# Designing a minibinder for ribosomal protein bL21

The target was bL21, a protein of the large subunit of the bacterial ribosome.

Target sequence: MFAVIRTGGKQYRVSPDTVLKVEKLDAEAGATVTFTDVLAVGGESGTTIGAPLVAGATVTATVIAQDRLDTVIIFKKRRRQNSRRKNGHRQPVTVLRIAAINAA

The site comprised strand residues F2, V4, R6, Q11, Y12, R13, L39, A40, T47 and I49, together with loop residues G9, G50, A51 and P52. The binder, 71 residues long, faced it with helices 1 and 2.

Starting binder sequence: GSPEEEAEEIFLRHLDRIYNMVERGEITPEEYREFFMEAFRRAEGVEDREAMEREMRRFMAWVRERIRRRQ

All structures and binding outcomes here were predicted by computation, not measured in an assay. Each trial mutated the best design so far, called the parent, and was compared with it.

## Trial 1: F40L

With F40L, the modelled interface improved greatly. On binder helix 2, the phenylalanine had rested against target F2, V4 and R13, whereas leucine met only F2. The shorter reach does not itself explain the gain, though a smaller, more flexible hydrophobic side chain may have fitted more comfortably. This variant became the parent.

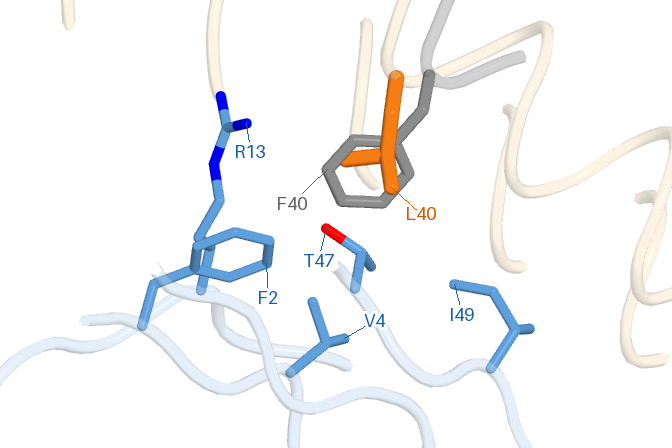
F40L near target F2, V4 and R13, with the old side chain gray, the new one orange and target residues blue. Throughout, dashed lines are the polar contacts of just the one model drawn; the text goes by what most predictions agree on, which may be fewer bonds.

## Trial 2: Y19E+R33E+L40F

The modelled interface deteriorated sharply under Y19E+R33E+L40F, and the binder could not be placed reliably. In the parent, binder Y19 lay against target R6, L39 and P52, while binder R33 hydrogen-bonded to the backbone of target I49. Glutamates probably suited these partly nonpolar surroundings poorly, but the earlier gain at position 40 was also reversed, so the causes could not be separated.

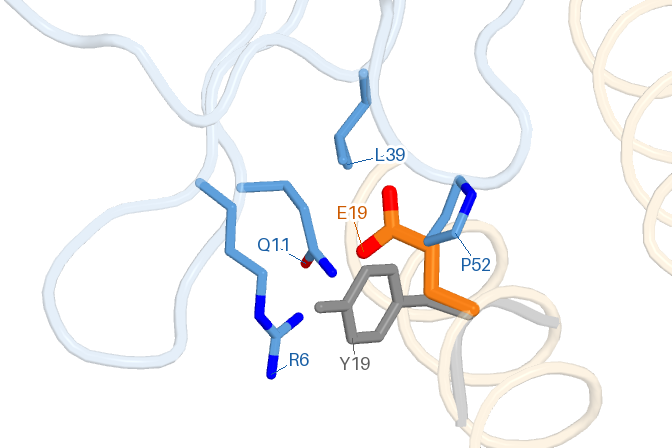
Y19E laid onto the parent's pose, with target R6, Q11, L39 and P52.

## Trial 3: F11Q+D16L+Y32L

F11Q+D16L+Y32L made the modelled interface deteriorate severely, leaving the binding position uncertain. The mutations removed the binder's F11 ring from target R13, its D16 salt bridge to target R6, and its Y32 ring from target I49, G50 and P52. Any of these losses could have mattered.

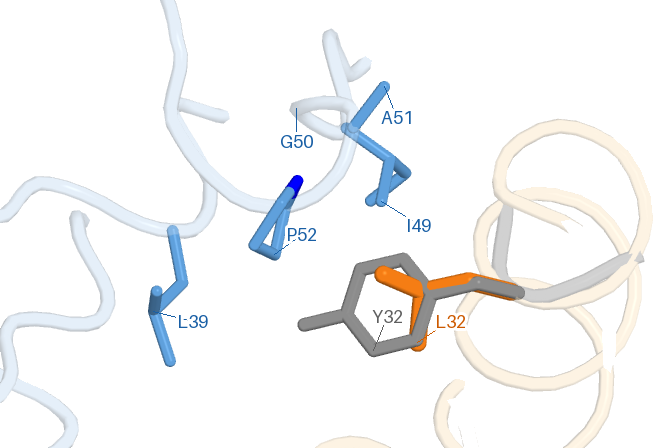
Y32L laid onto the parent's pose, with target I49, G50, A51 and P52.

## Trial 4: L12A+L15I+Y32M

A large deterioration of the modelled interface followed L12A+L15I+Y32M. On helix 1, A12 kept target Q11 but lost Y12, and I15 lacked the leucine's faint contact with target V4. On helix 2, M32 merely grazed target G50. Binder A43 gained a backbone hydrogen bond to target R13, but binder Y19, V22 and P29 lost target R6, P52 and A51, respectively. Together, the mutations seemed to loosen the hold on the loop.

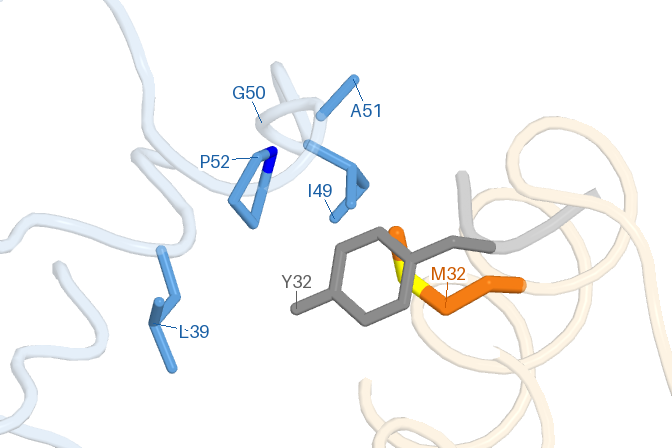
Y32M beside target I49, G50, A51 and P52.

## Trial 5: F11Y+P29I+F36A

The modelled interface deteriorated substantially with F11Y+P29I+F36A. Binder Y11 added a hydrogen bond to target R13, and binder I29 still met target A51. At binder position 36, however, alanine retained only target I49, giving up V4 and A40. Uncovering this hydrophobic patch was a plausible cause, although F36A was not tested alone.

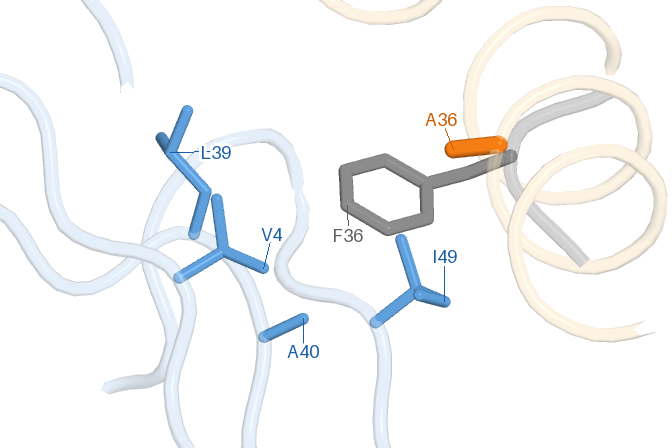
F36A with target V4, L39, A40 and I49.

## Trial 6: D16E

D16E left the modelled interface essentially unchanged. The binder's aspartate had formed a salt bridge with target R6; with the longer glutamate, a backbone hydrogen bond to target Q11 appeared instead. One polar interaction may have offset the other, and the parent was retained.

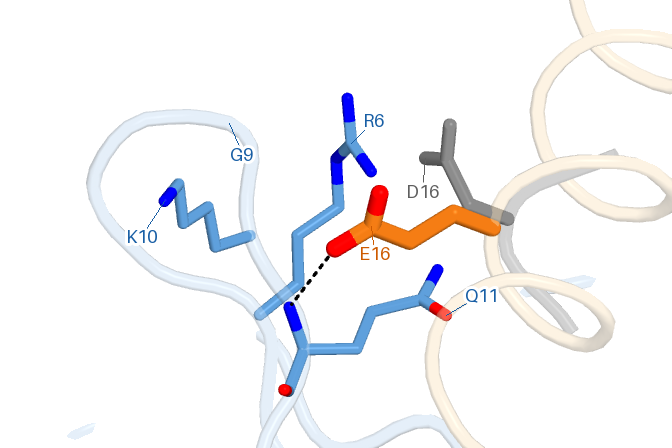
D16E near target R6, G9, K10 and Q11.

## Trial 7: F11M

Under F11M, the modelled interface deteriorated. The phenylalanine on binder helix 1 had lain against target R13, which methionine only brushed. An aromatic ring offers a flat face to arginine's aliphatic stem and charged tip, and a flexible chain probably made a poor substitute.

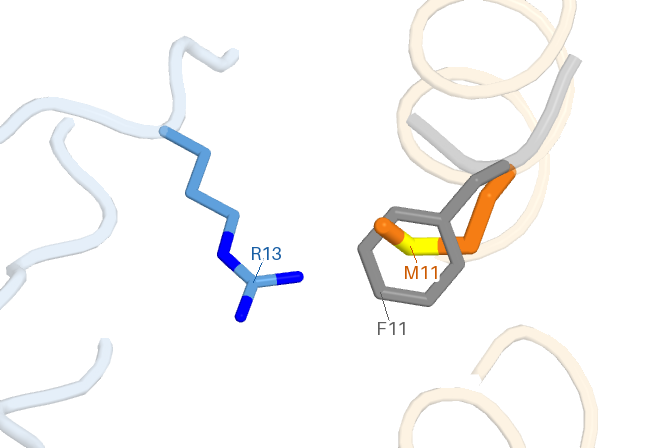
F11M beside target R13.

## Trial 8: Y19V

Y19V caused the modelled interface to deteriorate. Valine scarcely reached target R6, L39 and P52, which the tyrosine had spanned from helix 1. Binder E23 gained a salt bridge to target R6 and binder Y32 met target A51, but binder V22 and P29 slipped off the loop. The new contacts apparently could not replace a large ring linking strand and loop.

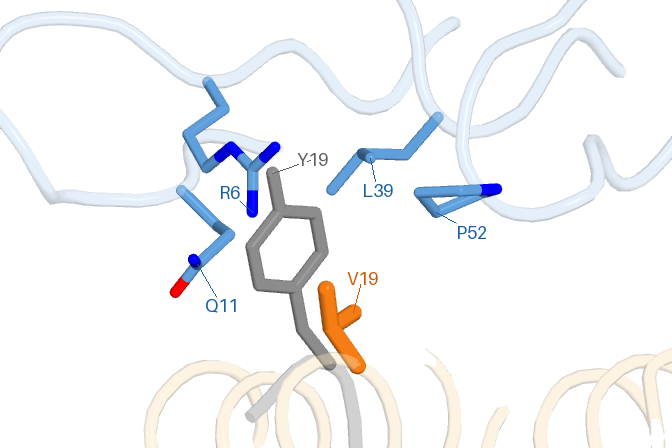
Y19V with target R6, Q11, L39 and P52.

## Trial 9: L15Q

The modelled interface also deteriorated with L15Q. On binder helix 1, a light contact with target V4 gave way to an equally light one with target Q11. So small a shift explained little, though a polar amide may have been unwelcome near the nonpolar valine.

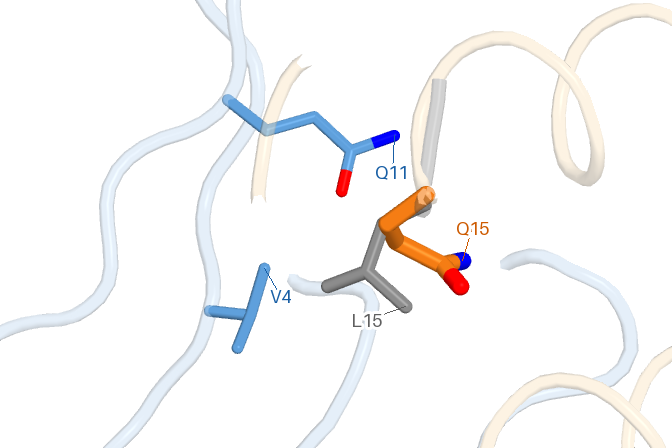
L15Q near target V4 and Q11.

## Trial 10: E8W

E8W brought a steep deterioration in the modelled interface. Tryptophan on binder helix 1 still lay against target R13 but could not reproduce the glutamate's salt bridge. Binder F11, F36 and M37 also lost target R13, V4 and T47, respectively. The charge pair may have anchored this end of the interface, or the bulky indole may have displaced its neighbours.

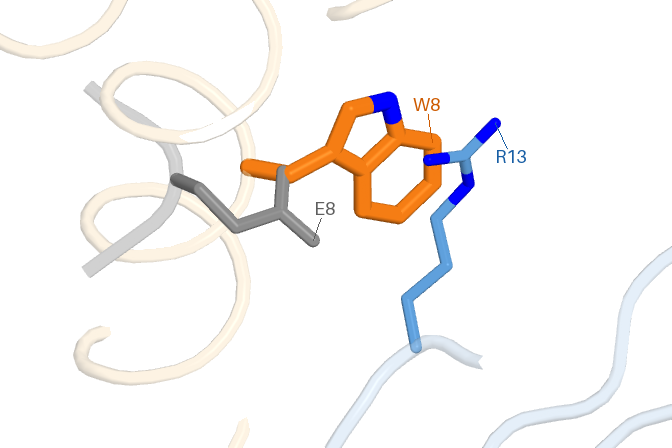
E8W beside target R13.

## Trial 11: R33M

On introducing R33M alone, the modelled interface deteriorated greatly. Methionine on binder helix 2 touched target I49 and A51, but the arginine's hydrogen bond to the I49 backbone was gone. Binder V22 and P29 also lost target P52 and A51. That bond probably helped position the binder against the loop, a job nonpolar contact could not do.

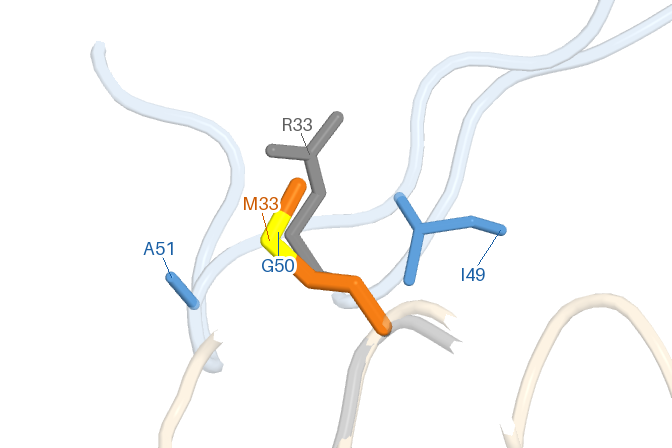
R33M with target I49, G50 and A51.

## Trial 12: L40V

The modelled interface deteriorated markedly with L40V. The binder's leucine had reached target F2, whereas valine, shorter and less favorable in helices, made no lasting contact. Read alongside trial 1, this suggested a narrow preference: phenylalanine was perhaps too bulky and valine too short.

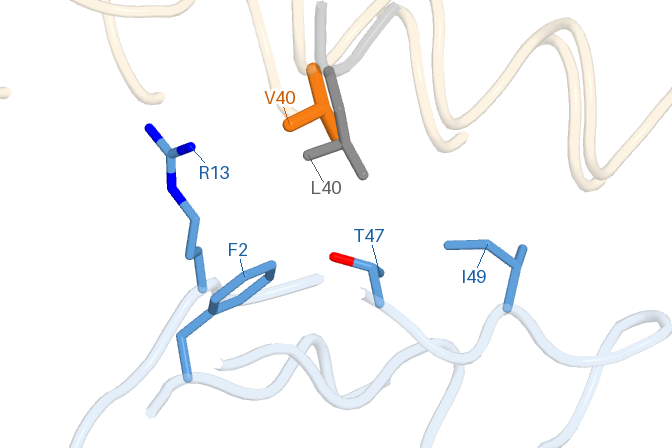
L40V near target F2, R13, T47 and I49.

## Trial 13: F11W

With F11W, the modelled interface deteriorated. Like phenylalanine, the binder's tryptophan rested against target R13, so the contacts offered no explanation. Aromatic character alone was evidently insufficient, and ring size or shape may also have mattered.

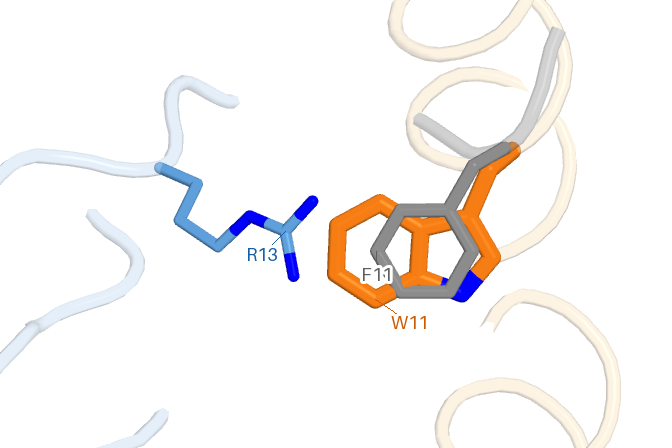
F11W beside target R13.

## Trial 14: F11A

F11A produced a large deterioration of the modelled interface. Alanine lost the contact with target R13 altogether. The setback exceeded those with methionine and tryptophan, suggesting that an imperfect partner for this arginine was preferable to none at binder position 11.

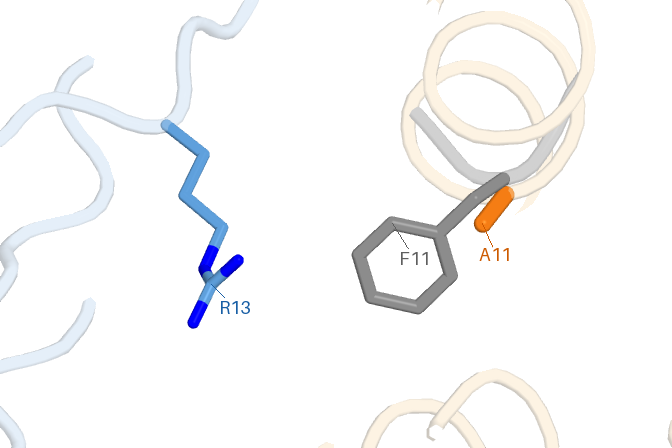
F11A beside target R13.

## Trial 15: D16E+V22F+E23M

The modelled interface improved with D16E+V22F+E23M, all on binder helix 1. E16 kept the salt bridge to target R6 and hydrogen-bonded to target Q11. F22 extended the valine's contact with target P52 to A51, and M23 grazed P52 where glutamate had made no stable contact. Elsewhere, binder L15 gained a backbone hydrogen bond to target Q11, and binder Y32 met target A51 as binder P29 left it.

Because D16E alone had been neutral, fuller nonpolar cover of the loop was a plausible explanation, but no single mutation could be credited. The whole set was carried into the new parent.

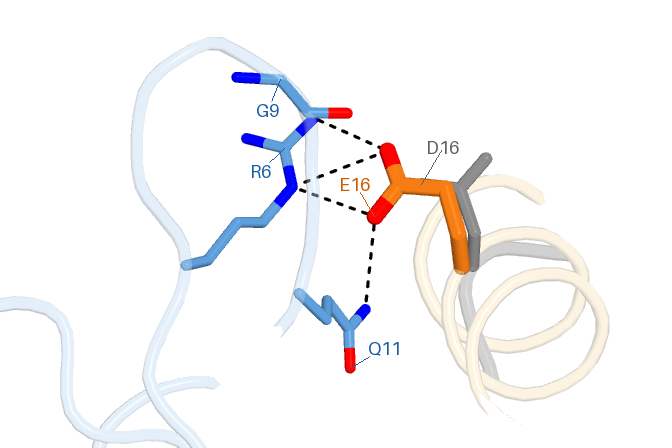
D16E near target R6, G9 and Q11.

## Trial 16: E16D+R33M+F36W

Under E16D+R33M+F36W, the modelled interface deteriorated sharply. Binder D16 preserved the interactions with target R6 and Q11, although binder L15 lost its backbone hydrogen bond. Binder M33 again lacked the bond to the target I49 backbone, and binder W36 kept target V4, A40 and I49 but lost L39. R33M had been costly alone and could have accounted for the decline, leaving the effect of tryptophan unresolved.

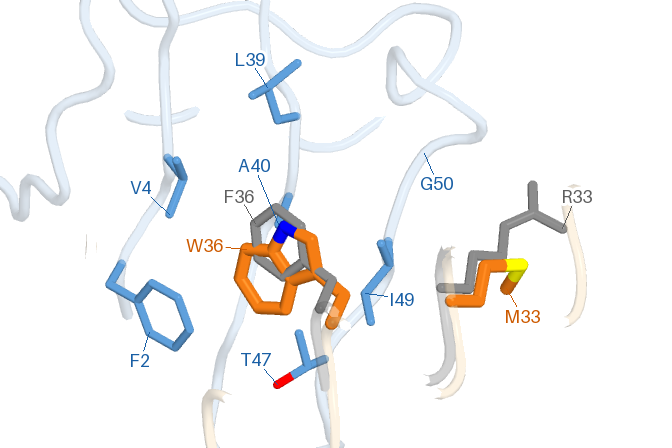
F36W and R33M with target V4, L39, A40, I49 and G50.

## The final design

The best design came from trial 15 and carried D16E+V22F+E23M+F40L. Its interface was confidently predicted and greatly improved over that of the starting model.

Final binder sequence: GSPEEEAEEIFLRHLERIYNMFMRGEITPEEYREFFMEALRRAEGVEDREAMEREMRRFMAWVRERIRRRQ

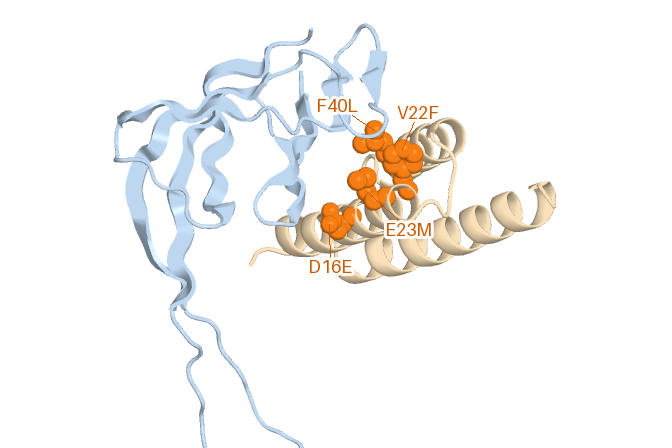
The final complex, with the target pale blue, the binder pale orange and side chains that differ from the start as orange spheres.

## What the target wants from a binder

Along helix 1, the predictions favored partners for the target's arginines. Target R13 was best served by binder E8 and F11, an acid and a modest aromatic ring. Target R6 paired with either acid at binder position 16, while binder Y19 bridged from R6 to target L39 and P52. Leucines at binder positions 12 and 15 lay by target Q11.

Along helix 2, the models favored well-fitted hydrophobic side chains: binder L40 against target F2 and, on evidence from combined mutations only, binder F36 over target V4, L39, A40 and I49. Binder R33 supplied an apparently important hydrogen bond to the target I49 backbone. Binder Y32 and F22 covered the loop at target A51 and P52, though neither was tested alone.

The predictions argued against shrinking binder positions 11, 19 or 40, placing larger rings at 11 or 40, putting glutamine at 15, or trading the charged side chains at 8 and 33 for hydrophobic ones.